User: The target is a cytochrome c family protein from Campylobacter hyointestinalis: MYFGSPAMVLKENSQSKIVKFEGYFDSTNPNVLYATKSFKLPLVESKNLTKNGEKASIELELPNTNLTSDQALAWEDSGDIFYDKCTKCHGTHAPKEFDMLSWEGLYVSMKDRAQPTDNQEMQILRYLYAHANDGILEEK
The starting minibinder is: SPPKAVYLVSPYEGGKRYVVVITPDGNAYYYVLDENNKVIKEGSLPKDPSEEEIEKVLKEVLAQ
Where do they meet?

Advisor: The binder's first strand hydrogen-bonds along the target's G4 to V9 and N66 to T68. Its second pairs with target E61 and lies against L60 to P63. The structures and binding effects here are all model predictions, so experiments could show something different.

User: What does V6R/Y7F/P11I do to the binder?

Advisor: Binder V6 rests on target A7, V9, K17 and L67, Y7 hydrogen-bonds to target Q71, and P11 touches target T65. Computed binding drops sharply, leaving no reliable placement. A charge in valine's largely nonpolar niche or the lost tyrosine hydroxyl could be responsible, but the substitutions aren't separated.

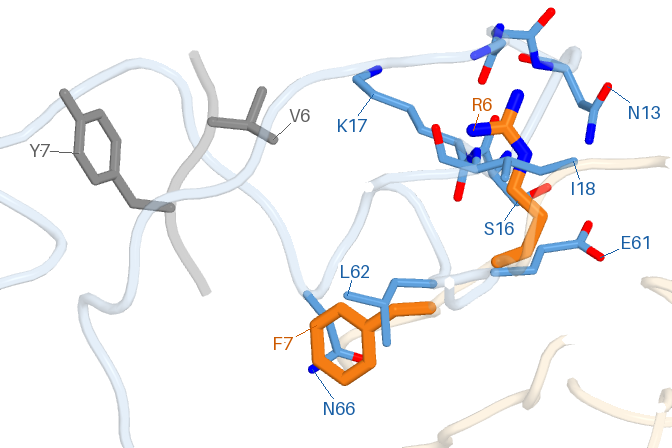
Y7F and V6R overlaid on the earlier pose near target E12, K17 and N66, with old side chains gray, new ones orange and target residues blue. In every panel, a dashed line is a polar contact in that particular model; the text goes by what most predictions agree on, which may be fewer bonds.

User: And T23Y?

Advisor: Binder T23 only grazes target N48 and L60. The variant is predicted to diminish binding greatly, and has no dependable pose. Such faint starting contacts don't explain why.

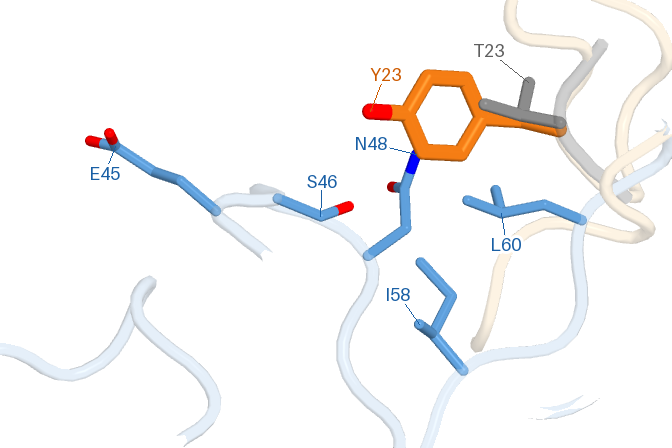
T23Y overlaid on the earlier pose, beside target S46, N48 and L60.

User: How about V20T/E51R?

Advisor: Binder V20 lies against target P63, its backbone bonded to N66, while E51 touches target Q15. The modelled interaction gets much weaker, with no convincing arrangement. Threonine's hydroxyl may suit the nonpolar proline ring poorly, though the charge reversal could also matter.

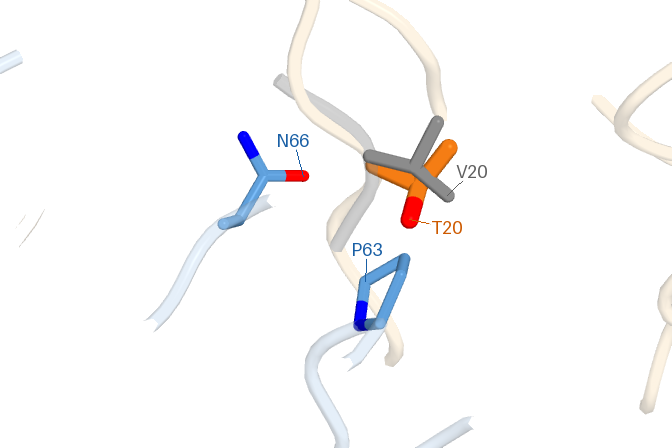
V20T overlaid on the earlier pose, with target P63 and N66.

User: What happens with L8A?

Advisor: Binder L8 touches target F3 and makes backbone bonds to G4 and S5. Alanine is expected to hurt badly, and the binder's position becomes uncertain. Those backbone bonds probably need support from leucine's side chain.

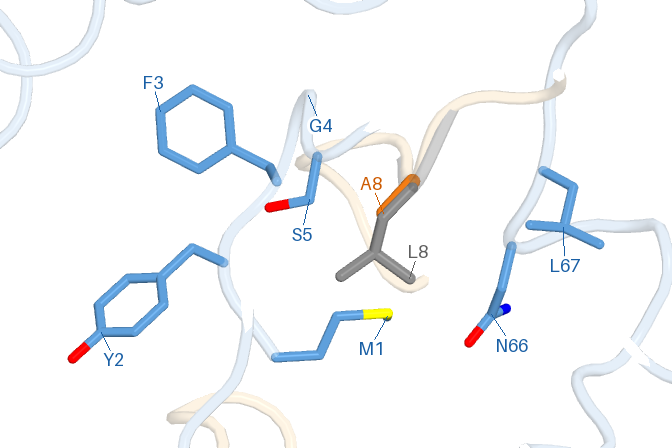
L8A among target M1 to S5, N66 and L67.

User: What about L33Y/E35D?

Advisor: Binder L33 sits on target F3, and E35 has no lasting contact. Computed binding goes up, making this the parent sequence. Y33 stays on F3 and D35 brushes target N119. Binder L8, R17 and N36 gain contact with target M1, F3 and N119 respectively, while Y7 leaves target G4. Aromatic packing may help, but neither substitution is tested alone.

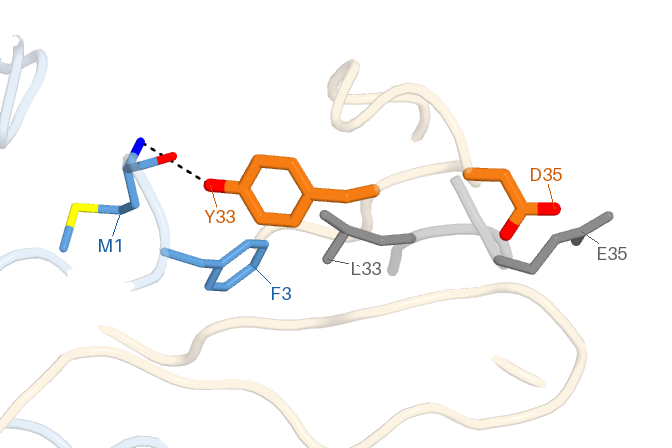
L33Y and E35D, with target M1 and F3.

User: How does V6D/R17K fare?

Advisor: Binder V6 now also touches target T68, while R17 contacts target F3 and forms a salt bridge with D77. This is predicted to diminish binding severely, and no trustworthy pose emerges. Lysine keeps the positive charge, so I suspect the cost of burying aspartate.

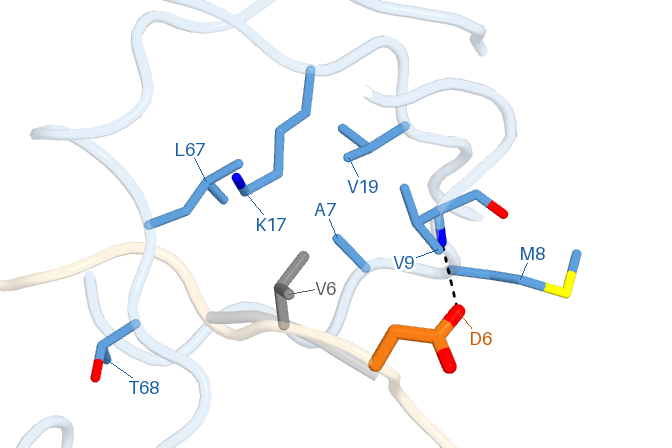
V6D amid target A7, V9, K17, L67 and T68.

User: And V6R by itself?

Advisor: It replaces that same valine, nestled against target A7, V9 and L67. The modelled interaction gets far weaker and loses any clear placement. Arginine alone is enough, suggesting that this niche wants a compact, uncharged side chain.

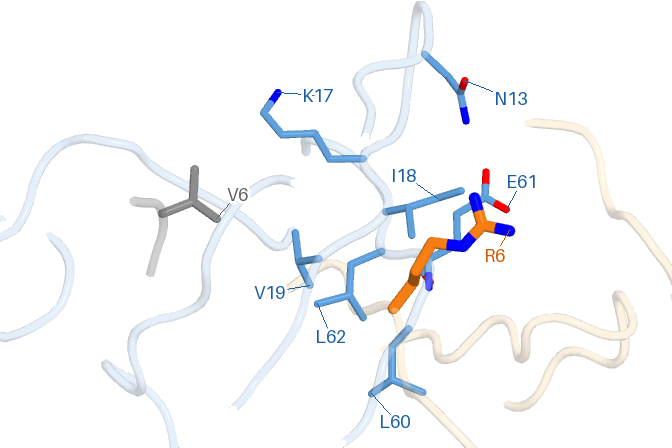
V6R overlaid on the earlier pose, near target K17, V19 and L62.

User: What of V6E/L8Y/P24M?

Advisor: Besides V6, this replaces binder L8, on target M1 and F3, and P24, which skims target E59. Computed binding falls steeply, with the pose unresolved. Another charge at position 6 fits the pattern, although tyrosine or methionine may contribute.

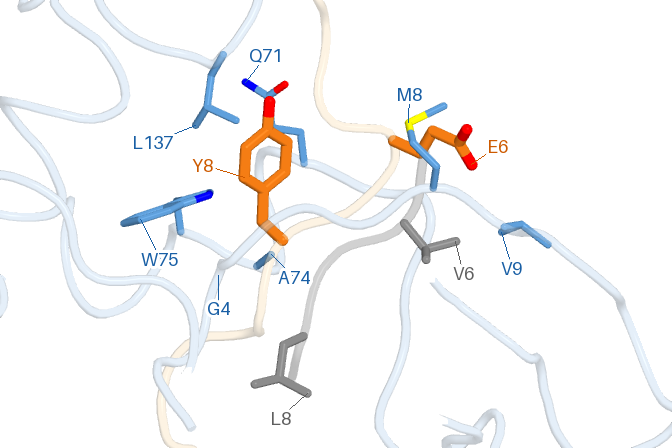
L8Y and V6E overlaid on the earlier pose, near target G4, M8, V9 and W75.

User: What does S10L do?

Advisor: Binder S10 sits in a loop against target F3. Leucine is predicted to boost binding, and joins the parent sequence. It only brushes target M1 and F3, but its neighbours rearrange. Binder L8, R17 and V19 leave F3, L8 reaches target Y2, V21 reaches target M1, and K4 forms a salt bridge with target E12. The benefit may come indirectly, from reseating the target's N-terminus.

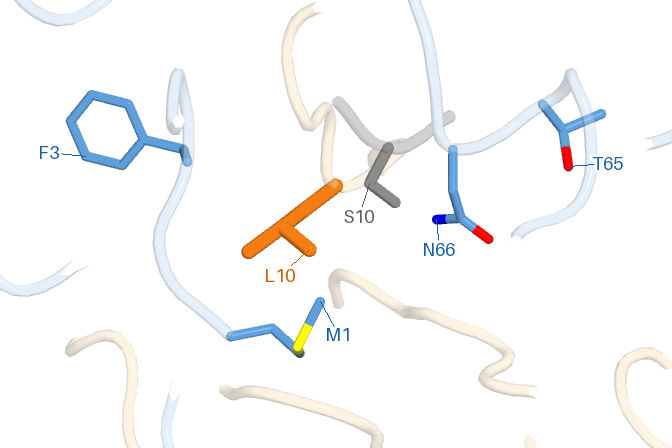
S10L with target M1, F3, T65 and N66.

User: And V20I?

Advisor: Binder V20 still rests on target P63. Computed binding is essentially unchanged, so the parent sequence stays. Isoleucine keeps that contact and the backbone bond to target N66, while binder Y7 and N36 pick up target L137 and N119. The extra carbon seems merely tolerated.

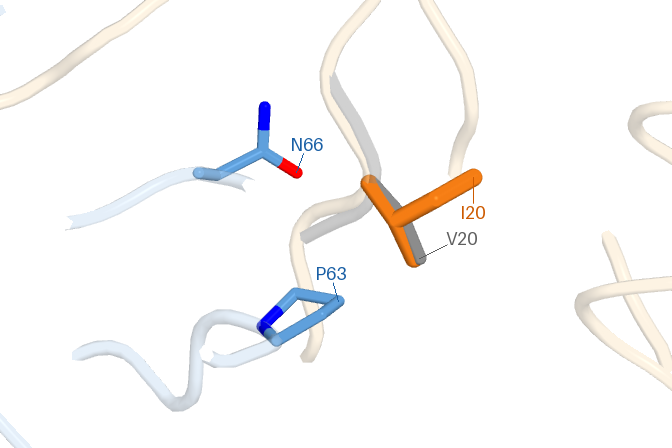
V20I beside target P63 and N66.

User: What about V20I/T23Y/D48N?

Advisor: Binder V20 touches target P63, T23 grazes target L60, and D48 has no steady partner. The modelled interaction gets stronger, and all three enter the parent sequence. Y23 hydrogen-bonds to target S46 and lies on N48 and L60. Binder I20 keeps valine's contacts, and the binder's new N48 stays clear. The tyrosine is a plausible contributor, yet alone it is expected to hurt the starting design badly, so any benefit apparently depends on the other substitutions present.

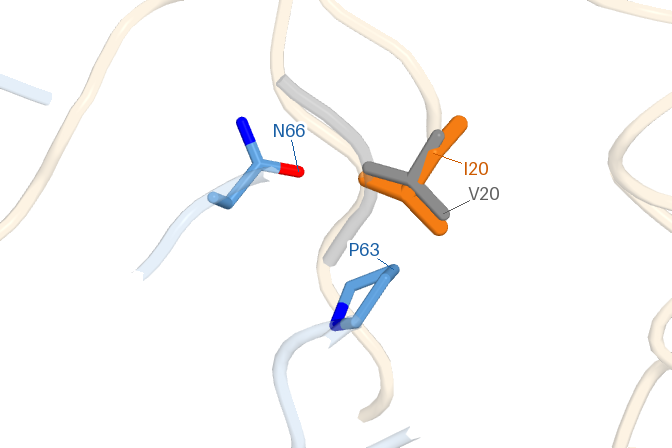
V20I in this variant, with target P63 and N66.

User: How does Y7D/V9A turn out?

Advisor: Binder Y7 spans target G4, P6, T68 to Q71 and A74, while V9 lies along target N66 to T68. The pair is expected to hurt greatly, leaving no credible pose. Both side chains shrink and one gains a charge, probably stripping away central packing.

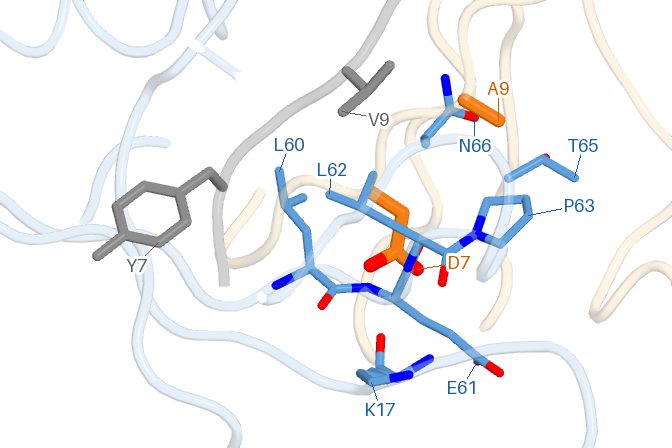
Y7D and V9A overlaid on the earlier pose, near target L60 to P63, T65 and N66.

User: And L8M?

Advisor: Binder L8 contacts target M1 and Y2, with backbone bonds to G4 and S5. Computed binding goes down a long way. The methionine touches target G4, P6, Q71, A74 and L137 and bonds to T68's backbone, much as binder Y7 does in the parent sequence. The strand seems to slip out of register, so leucine's shape probably matters beyond being hydrophobic.

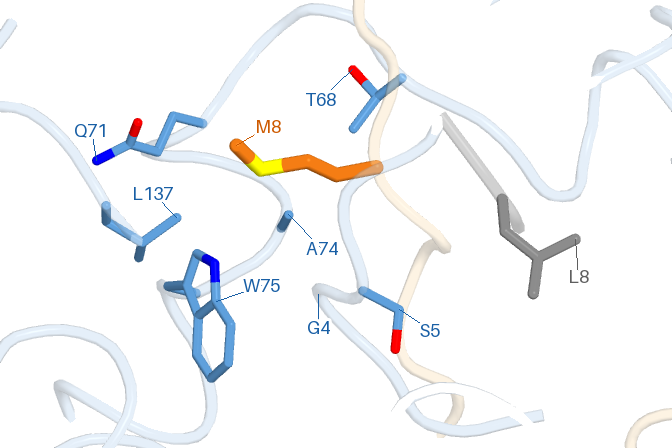
L8M with the old binder overlaid on the new pose, near target G4, T68, Q71 and A74.

User: What happens with A5V/I22M?

Advisor: Binder A5 lightly touches target A7, M8 and S69, and I22 pairs with and rests on target E61. Predicted binding holds about level, and the parent sequence is kept. V5 remains peripheral, while M22 extends to target L62 and P63. That gain may be offset as binder V6 loses packing on target A7 and binder K4 nears the like-charged target K17.

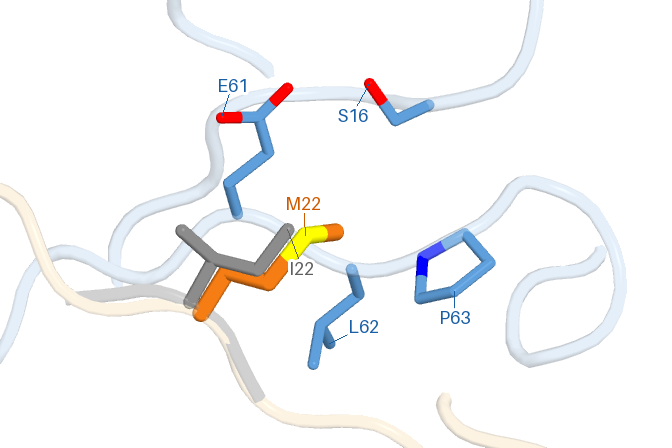
I22M with target S16 and E61 to P63.

User: How about V9L/Y33V/D35H?

Advisor: Binder V9 lines target N66 to T68, Y33 now hydrogen-bonds to target M1's backbone, and D35 brushes target N119. The modelled interaction weakens greatly. L9 reaches target L73 but loses packing and some hydrogen bonding with N66. V33 cannot bond to M1 as tyrosine does, and H35 settles on N119. Either loss could outweigh the added contacts.

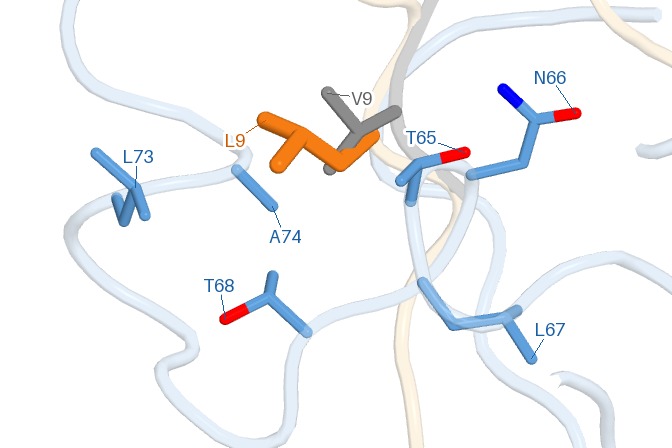
V9L among target T65 to T68, L73 and A74.

User: What does I20R do?

Advisor: Binder I20 sits on target P63, with its backbone bonded to N66. Arginine is predicted to diminish binding heavily. It still touches P63, but the N66 bond disappears, and binder V21 and E51 lose target M1 and Q15. Despite new packing by binder Y23 and Y33, the long, charged side chain probably unsettles the strand.

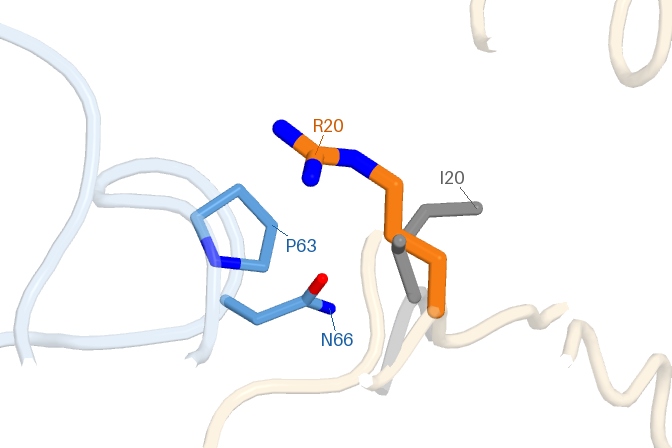
I20R next to target P63 and N66.

User: And V21T/I22A/N36L?

Advisor: Binder V21 touches target M1, L60 and L62, I22 rests on target E61, and N36 skims target N119. Computed binding goes down. T21 loses L60, and A22 keeps only the backbone bond to E61. L36 gains target D118 and N119, but that seemingly cannot repay the thinner strand packing.

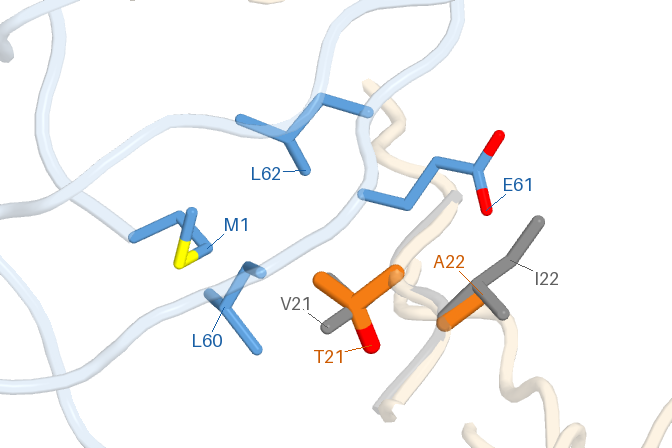
V21T and I22A with target M1 and L60 to L62.

User: What about V9K/I22Y/E51Y?

Advisor: Binder V9 lies along target N66 to T68, I22 on target E61, and E51 on target Q15. Together they are expected to hurt substantially. K9 loses T68, Y22 spreads onto target S16, L62 and P63, and Y51 stays on Q15. Binder Y23 also lets go of target S46 and N48. The new charge or bulk may displace the strands, though no substitution can be singled out.

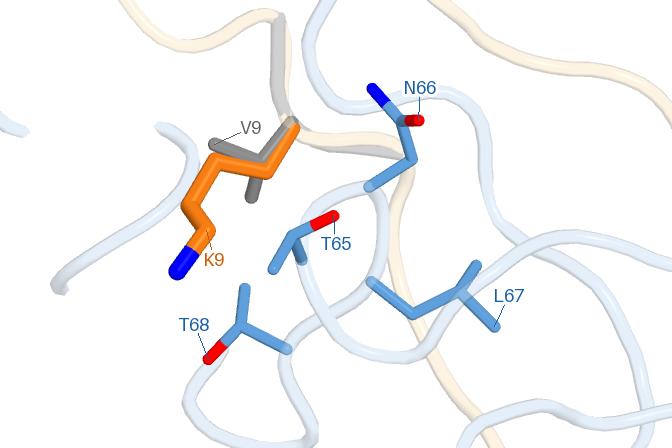
V9K beside target T65 to T68.

User: Which design comes out best overall?

Advisor: The one carrying S10L/V20I/T23Y/L33Y/E35D/D48N, whose modelled interaction is confidently placed and much stronger than the starting design's: SPPKAVYLVLPYEGGKRYVIVIYPDGNAYYYVYDDNNKVIKEGSLPKNPSEEEIEKVLKEVLAQ

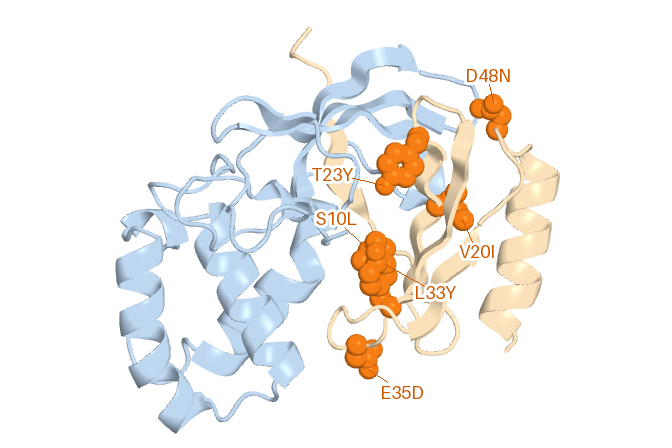
The final complex, with the target pale blue, the binder pale orange and side chains that differ from the start as orange spheres.

User: So what does this target want from a binder?

Advisor: The predictions favor two strands that combine backbone hydrogen bonds with closely fitted side chains. On the binder's first strand, that means compact, nonpolar V6 against target A7, V9 and L67, and L8 against target M1 and Y2. Binder Y7, reaching target Q71, and V9, along target N66 to T68, also look worth keeping, although they are only changed in combinations.

On the second strand, the predictions favor valine or isoleucine at binder position 20 over target P63, and probably nonpolar packing at 21 and 22 along target L60 to L62. Around this core, they favor binder L10, with Y33 near target M1 and Y23 near target S46 as parts of combinations.

They argue against charge at binder positions 6 and 20, alanine or methionine at 8, and adding peripheral contacts at the expense of the strand pairing.